# Interface chemistry of an antibody Fv against a DUF1858 protein

This site on a DUF1858 domain-containing protein from Bacillota posed a mixed chemical problem. Its helices and loops placed methionines beside charged residues, so a binder had to cover greasy surface while compensating polar groups for the water they lost. All structures here were modeled, and every effect on binding is a prediction drawn from them, not a measurement.

Target sequence: MHKKIDLDDSVYKLCTLHPELKAVMKDAGFQNITKPGMLETAGRIMTIPKGARMMQIEWNHVLDILKAHGFDPVWKGEKQ

Starting Fv: VH: QITLKESGPTLVKPTQTLTLTCTVSGFSLDEYFVHWIRQPPGKALEWLGVIIGDEIKVYNAAFMSRLTITKDNSKNQVVLTMNNMDPVDTATYYCARDRLSGWDFDYWGQGTLVTVSS VL: DIQMTQSPSSLSASVGDRVTITCKASQDIDIWLAWYQQKPGKAPKLLIYDASNRATGVPDRFSGSGYGTDFTFTISSLQPEDIATYFCQQDKKFPLTFGQGTKLEIK

Computed backbone of the complex, before any changes:
């Protein structure tokens, strides 16, 4: 029973839909996600694939952590 | 319709400061990032930098001492400022929008050739 | 910085030919590679992103493949309108870097 997350959605939107995702992303290497205000500012415009590259987190590592915590990352609407 | 357009001077003297403005339409600067990229005649494209959100600026280290990128969401503008221009800075300057899930560029301005005369 | 090296620098082919261009990264970039078409006097046009995904509106004859450091761009049946210079770009790591380009001409 995996929760689908659209990788084109902002980190803010995903964490609003799935509050547990914030801790999961910190475990994946997004160290600053729990900083006060970070989610409401940078998180509104950043996506997980972009953030992973910016932070130099291996993409397969991000996918593995997300899947291990019951998430199903998908690409739904990149270009509509 | 998504558009980007570069505007500013086309001729600059050595040591002067270049200011270029990218005016965008059809998308929000709150949702997409706009980068500056240049292409010297006959050479590869060179990425200059991006402003992410209101405060995060990422510049190519080769230019960062002379480079400033700012934006004004209310005017739909992203502004490039490059100090101390030199003839080797002669290039076509582009602004370009990245994709939501990548740092590659799905829409580009037409570009503006800036000549730095010696 | 990640250096992108393209082969060949120029290429001449006939309409209907299969055309292959390669791009090599100086470091592992996973799938984070894009291909662009640039015609004289015009801005680049995105054709392929994430190594193998066609951008919206790009004809099926354009394709890409690769992983890690070695990437291939293919035009399955060359058309007259495909005369252009083609560039790769890595988007794994800042600064974003581009290949030097491959100029494609039709005999």
């Amino acid at each position: 029973m995996h929760k689908k997350i659209d990788l084109d959605d902002s980190v803010y939107k995903l964490c609003t839909l799935h509050p547990e995702l914030k801790a999961v992303m910190k475990d994946a290497g997004f160290q600053n996600i729990t900083k006060p205000g970070m989610l409401e500012t940078a998180g509104r415009i950043m996506t997980i694939p972009k953030g992973a590259r910016m932070m130099q987190i291996e993409w397969n590592h991000v996918l593995d952590i997300l899947k291990a915590h019951g998430f199903d990352p998908v690409w739904k609407g990149e270009k509509q | 319709q998504i558009t980007l357009k570069e505007s500013g001077p086309t001729l600059v003297k050595p040591t002067q400061t270049l200011t270029l403005t990218c005016t965008v339409s059809g998308f929000s600067l709150d949702e997409y990032f706009v980068h500056w990229i240049r292409q010297p005649p006959g050479k590869a494209l060179e990425w200059l930098g991006v402003i992410i959100g209101d405060e995060i600026k990422v510049y190519n280290a080769a230019f960062m001492s002379r480079l400033t990128i700012t934006k004004d969401n209310s005017k739909n503008q992203v502004v490039l400022t490059m100090n101390n221009m030199d003839p080797v800075d002669t290039a076509t300057y582009y602004c370009a929008r990245d994709r939501l899930s990548g740092w590659d560029f799905d829409y580009w301005g037409q570009g503006t050739l800036v000549t730095v005369s010696s | 910085d990640i250096q992108m090296t393209q082969s060949p620098s120029s290429l001449s082919a006939s309409v209907g030919d299969r055309v292959t261009i390669t791009c090599k990264a100086s470091q592992d970039i996973d799938i984070w590679l894009a291909w662009y078409q640039q015609k004289p006097g015009k801005a680049p046009k995105l054709l392929i992103y994430d190594a193998s995904n066609r951008a919206t509106g790009v004809p099926d004859r354009f394709s890409g493949s690769g992983y890690g450091t070695d990437f291939t761009f293919t035009i399955s049946s060359l058309q007259p309108e495909d005369i252009a210079t083609y560039f790769c770009q890595q988007d794994k790591k800042f600064p974003l870097t581009f290949g030097q380009g491959t100029k494609l001409e039709i005999k």

HC and LC mark the binder's heavy and light chains, and residues without a chain label belong to the target. Numbering is sequential along each chain. Each candidate was built from and compared with the incumbent, the best design up to that point.

## 1. HC Leu100Ala

HC Leu100, in CDR-H3, hydrogen-bonded to Thr47 through its backbone. Shortening it to alanine gave a large predicted gain, and this candidate became the incumbent. The backbone bond persisted, so the contacts did not explain the gain. A branched, greasy side chain may have suited these polar surroundings poorly.

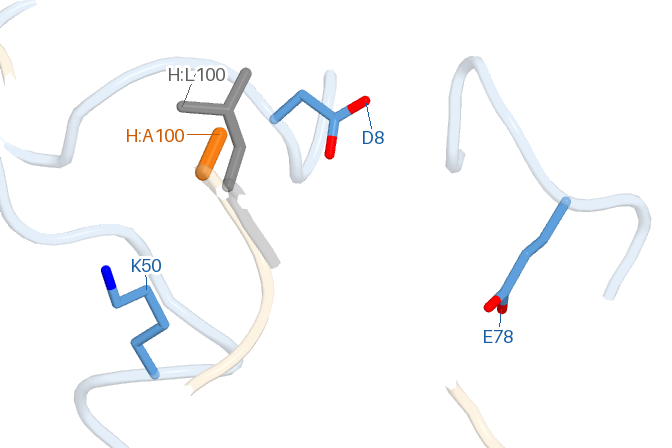
HC Leu100Ala, with the old side chain in gray, the new one in orange, and target residues Asp8, Lys50 and Glu78 in blue. These views use one predicted model apiece and draw its polar contacts as dashes; the text follows the consensus of the predictions, so the two can differ.

## 2. HC Asp30Tyr and LC Asn53Gln

HC Asp30 in CDR-H1 grazed Arg44 and Ile45, while LC Asn53 in CDR-L2 had no lasting partner on the target. Predicted affinity was essentially unchanged, and the incumbent stayed. The tyrosine brushed the same residues and the glutamine remained unengaged, suggesting that both positions were peripheral.

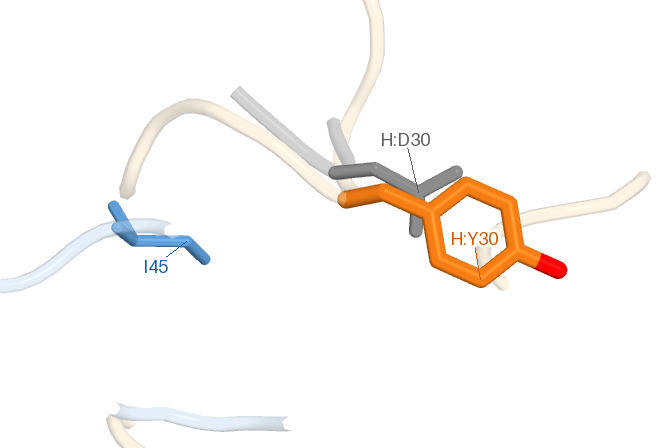
HC Asp30Tyr beside target Ile45.

## 3. HC Trp103Leu and LC Asp30Gln

HC Trp103 in CDR-H3 lay against Met46, Lys50 and Met54 and hydrogen-bonded to the Lys50 backbone. LC Asp30 in CDR-L1 sat near the similarly charged Glu58. The pair brought a large predicted loss and was dropped. No reliable binding arrangement emerged. Losing the indole's broad face and hydrogen-bond donor was a plausible cause, although neither mutation was tested alone.

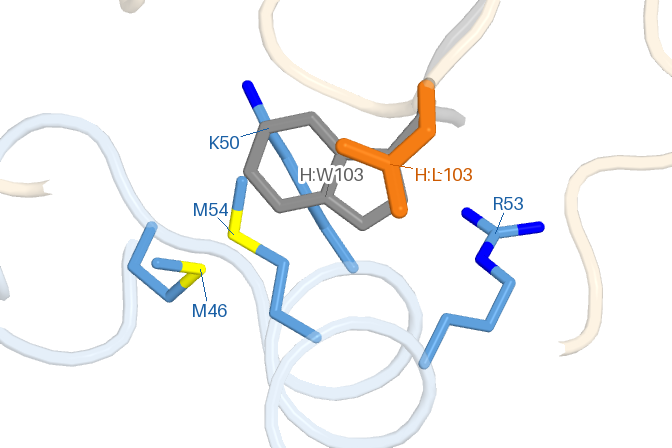
HC Trp103Leu with target Met46, Lys50, Arg53 and Met54.

## 4. HC Gly53Thr

HC Gly53 in CDR-H2 made only glancing contact with Ala42. Threonine was predicted to stabilize the complex and was carried forward. It rested against Thr41 and Ala42, probably filling space that glycine had left empty along the helix. Elsewhere, HC Ala100 gained a backbone hydrogen bond to Glu78.

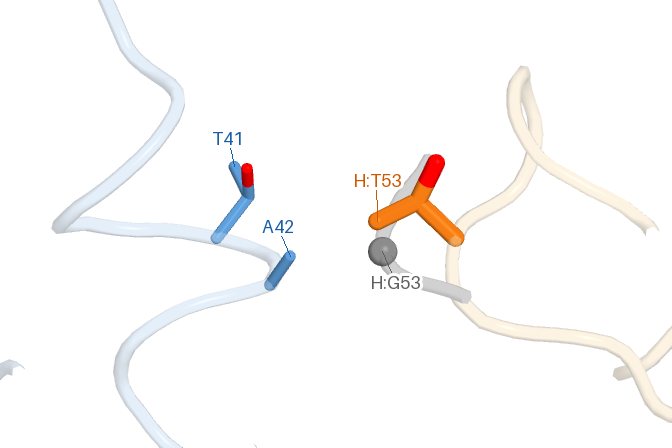
HC Gly53Thr beside target Thr41 and Ala42.

## 5. HC Ser101Leu and HC Gly102Asn

In CDR-H3, HC Ser101 hydrogen-bonded to Asp8 and the Leu7 backbone, nestled against Pro49 and Trp75, and bonded to Arg53 through its own backbone. HC Gly102 skimmed Lys50 and Arg53. The predicted effect was negative, so the incumbent stood.

The Fv adopted another pose, with leucine against Met46 and Met55 and both new residues hydrogen-bonded to Asn32, the leucine through its backbone. Disruption of the serine's polar network may have contributed, but this candidate could not separate the two mutations.

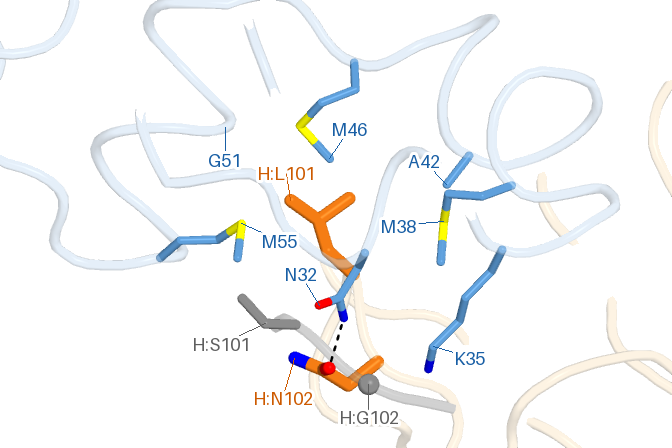
HC Ser101Leu and HC Gly102Asn near target Asn32, Met46 and Met55, with the old binder overlaid on the new pose.

## 6. HC Asp98Glu

HC Asp98 in CDR-H3 formed a salt bridge with Lys50. With glutamate, predicted affinity fell sharply, and aspartate was retained. Glutamate kept the bridge and leaned on Lys50, but HC Phe33 lost its packing there, and the HC Ala100 backbone traded Glu78 for Lys50. The extra methylene probably forced its neighbors to readjust, so preserving the charge was not enough.

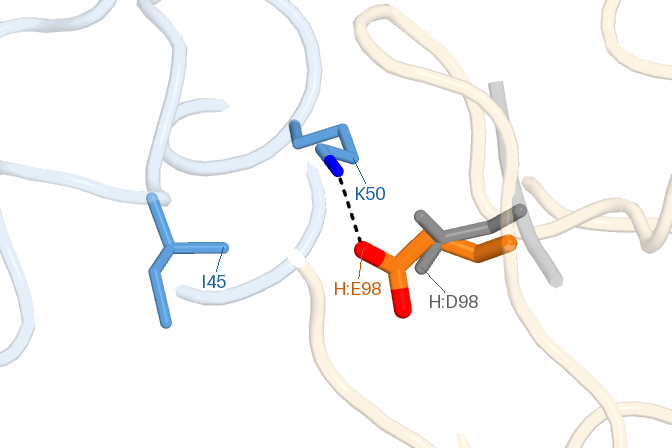
HC Asp98Glu with target Ile45 and Lys50.

## 7. HC Ser101Leu

HC Ser101, with its bonds to Leu7, Asp8 and Arg53, was now replaced alone. The mutation was predicted to destabilize the complex greatly and was discarded. The pose again changed, placing leucine against Met46 and Met55 with a backbone bond to Asn32. Leucine alone thus sufficed to displace the modeled Fv, probably because it lacked the hydroxyl and was too bulky for the serine's niche.

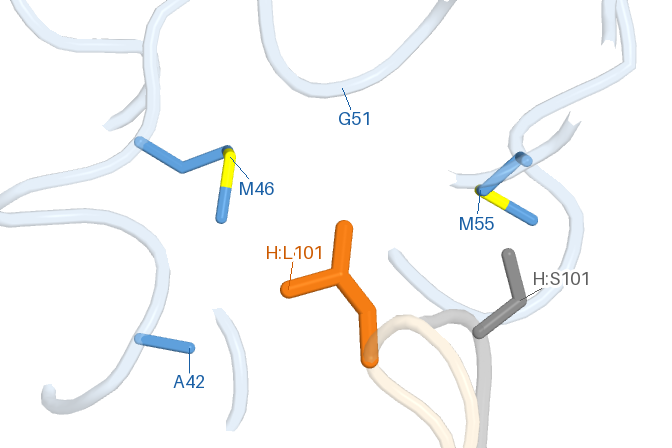
HC Ser101Leu near target Ala42, Met46, Gly51 and Met55, with the old binder overlaid on the new pose.

## 8. LC Lys92Tyr

LC Lys92 in CDR-L3 lightly touched Arg53 and Glu58. Tyrosine was expected to hurt binding and was not adopted. Its ring met Pro36 in a different pose. Lysine may have offered useful positive charge near Glu58, though such faint contacts left the cause uncertain.

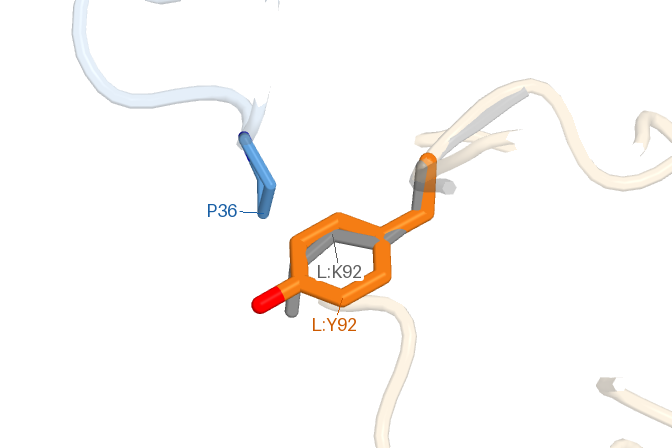
LC Lys92Tyr and target Pro36, with the old binder overlaid on the new pose.

## 9. LC Asp30Ala

LC Asp30 lay close to Glu58, a potentially repulsive pairing. Alanine produced a predicted loss, leaving the incumbent in place. It made no consistent target contact. HC Gly102 gained a backbone bond to Lys50 and LC Trp32 reached Trp75, while HC Arg99 and HC Ala100 lost contacts with Glu78. These indirect shifts may have outweighed any relief of repulsion.

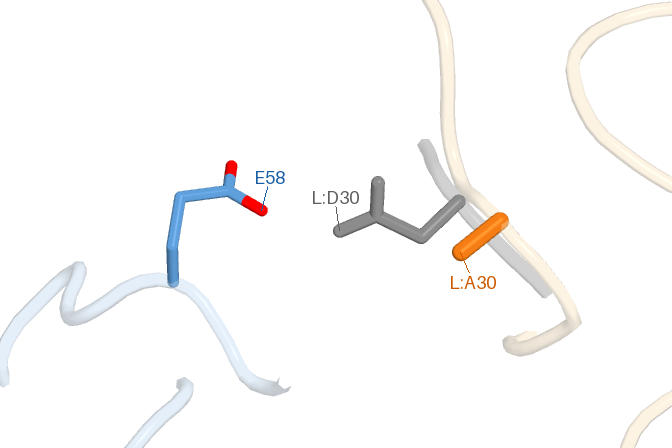
LC Asp30Ala and target Glu58.

## 10. HC Thr53Phe

HC Thr53 sat against Thr41 and Ala42. The predicted effect of phenylalanine was strongly negative, and threonine stayed. The ring kept contact with Ala42 but no longer packed against Thr41, suggesting that the space beside this helix could not comfortably hold a large aromatic group.

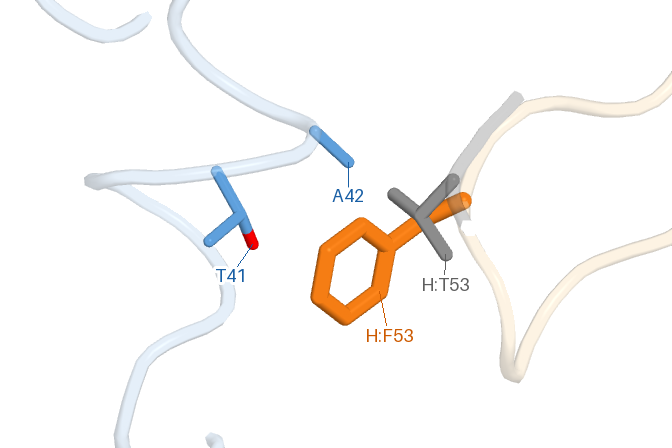
HC Thr53Phe beside target Thr41 and Ala42.

## 11. HC Gly102Tyr and LC Asp91Trp

HC Gly102 grazed Lys50 and Arg53, and LC Asp91 in CDR-L3 formed a salt bridge with Arg53. Predicted affinity fell steeply, and neither mutation was kept. The Fv could not be placed on the target with confidence. Removing a countercharge and crowding two large rings near Arg53 were both plausible causes, and their shares remained unknown.

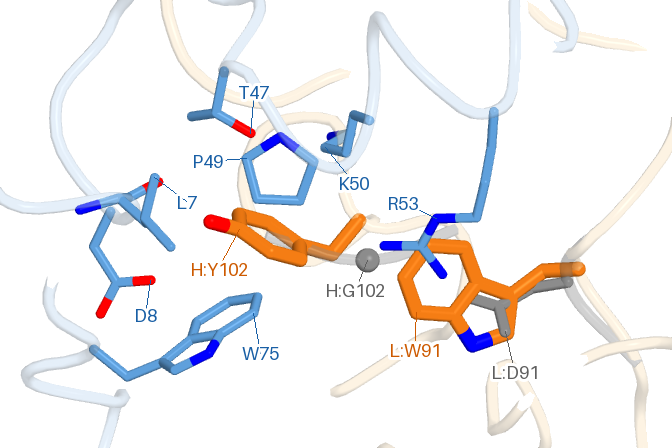
HC Gly102Tyr and LC Asp91Trp near target Pro49, Lys50, Arg53 and Trp75, with the candidate overlaid on the earlier pose.

## 12. HC Phe33Ala and HC Glu55Arg

HC Phe33 in CDR-H1 covered Ile45 and Met46 and touched Lys50, whereas HC Glu55 in CDR-H2 had no regular target partner. Together the mutations were expected to help, and both entered the incumbent.

Alanine only brushed Ile45, and arginine found no steady partner. HC Ile52 gained packing against Ala42 and Ile45, while HC Ala100 lost its backbone bond to Glu78. Removing the ring may have let CDR-H2 settle closer, but the charge reversal could also have mattered, and neither was isolated.

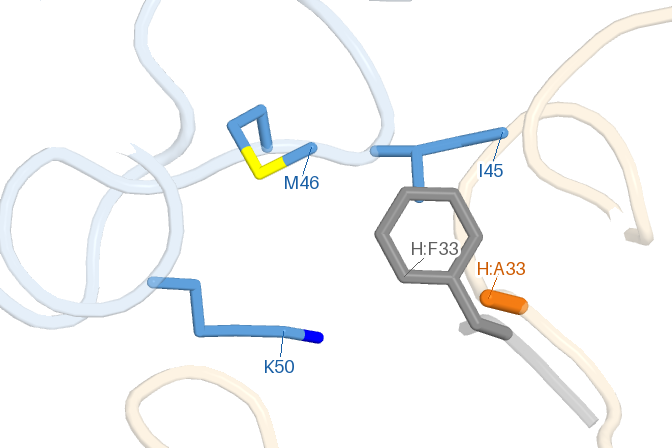
HC Phe33Ala with target Ile45, Met46 and Lys50.

## 13. HC Ala100Arg

HC Ala100 touched Lys79 and held the backbone bond to Thr47. The predicted effect of arginine was about neutral, so alanine remained. Arginine preserved the Thr47 bond and exchanged the Lys79 contact for a hydrogen bond to the Arg44 backbone. Since a long, flexible, charged residue was tolerated, leucine's drawback was more likely shape or hydrophobicity than size alone.

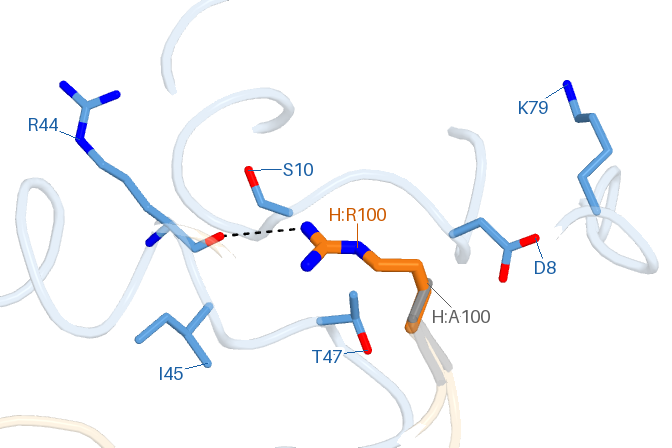
HC Ala100Arg with target Arg44, Thr47 and Lys79 among its neighbors.

## 14. HC Thr53Asn

HC Thr53 still rested on Thr41 and Ala42. Asparagine left predicted affinity roughly level, and the incumbent was retained. It hydrogen-bonded to Thr41, and HC Arg55 gained a bond to the Pro36 backbone. Polar contacts apparently made up for threonine's packing, consistent with a position that accepted modestly sized side chains.

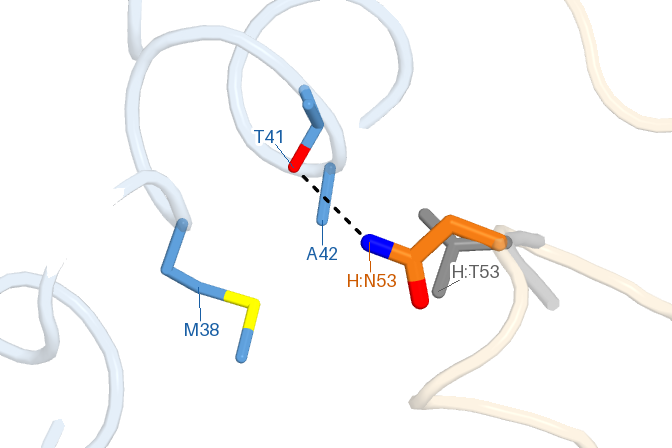
HC Thr53Asn with target Met38, Thr41 and Ala42.

## 15. HC Ile52Tyr and HC Ala100Ser

HC Ile52 in CDR-H2 sat among Ala42, Ile45, Met46 and Met54, while HC Ala100 contacted Thr47 and Lys79. The candidate showed a large predicted loss and was set aside. Modeling yielded no trustworthy pose. Tyrosine may have overfilled the hydrophobic patch, although a contribution from serine could not be excluded.

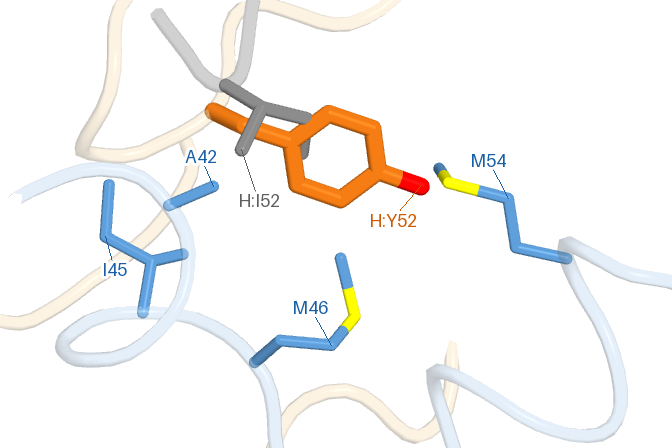
HC Ile52Tyr near target Ala42, Ile45, Met46 and Met54, with the candidate overlaid on the earlier pose.

## The final design and what the predictions favored

Candidate 12 was the best overall, carrying HC Phe33Ala, HC Gly53Thr, HC Glu55Arg and HC Leu100Ala. It showed a large predicted gain over the start, and its interface was modeled with confidence.

Final Fv: VH: QITLKESGPTLVKPTQTLTLTCTVSGFSLDEYAVHWIRQPPGKALEWLGVIITDRIKVYNAAFMSRLTITKDNSKNQVVLTMNNMDPVDTATYYCARDRASGWDFDYWGQGTLVTVSS VL: DIQMTQSPSSLSASVGDRVTITCKASQDIDIWLAWYQQKPGKAPKLLIYDASNRATGVPDRFSGSGYGTDFTFTISSLQPEDIATYFCQQDKKFPLTFGQGTKLEIK

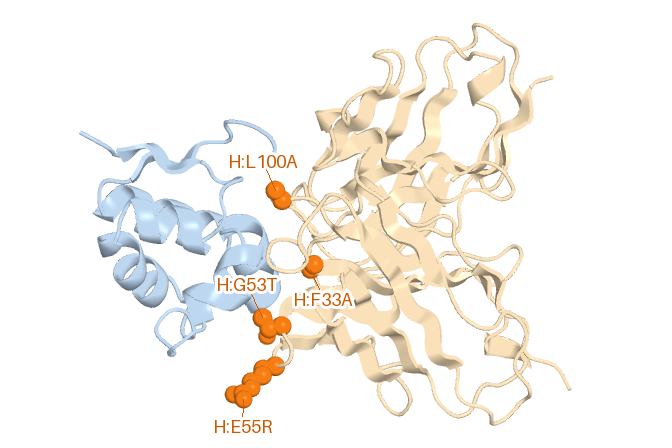
The final complex, with the target in pale blue, the binder in pale orange, and side chains that differ from the start as orange spheres.

The predictions favored a precisely fitted polar core. Its main parts were a short acid at HC Asp98 facing Lys50, another at LC Asp91 facing Arg53, and a small hydroxyl side chain at HC Ser101 for Leu7 and Asp8. Hydrophobic contacts came from aliphatic HC Ile52 and aromatic HC Trp103 on Met46 and Met54, LC Phe94 on Met54, and LC Trp32 on Arg53 and Trp59. The evidence was most direct for HC Asp98 and HC Ser101, as the others were mutated only in pairs or not at all.

Around that core, the models preferred threonine or asparagine at HC 53, alanine or arginine at HC 100, and alanine at HC 33 together with arginine at HC 55. They argued against lengthening HC Asp98, placing leucine at HC 100 or HC 101, and adding aromatic bulk at HC 53 or LC 92. They also favored keeping LC Asp30 over alanine, despite the like charge nearby.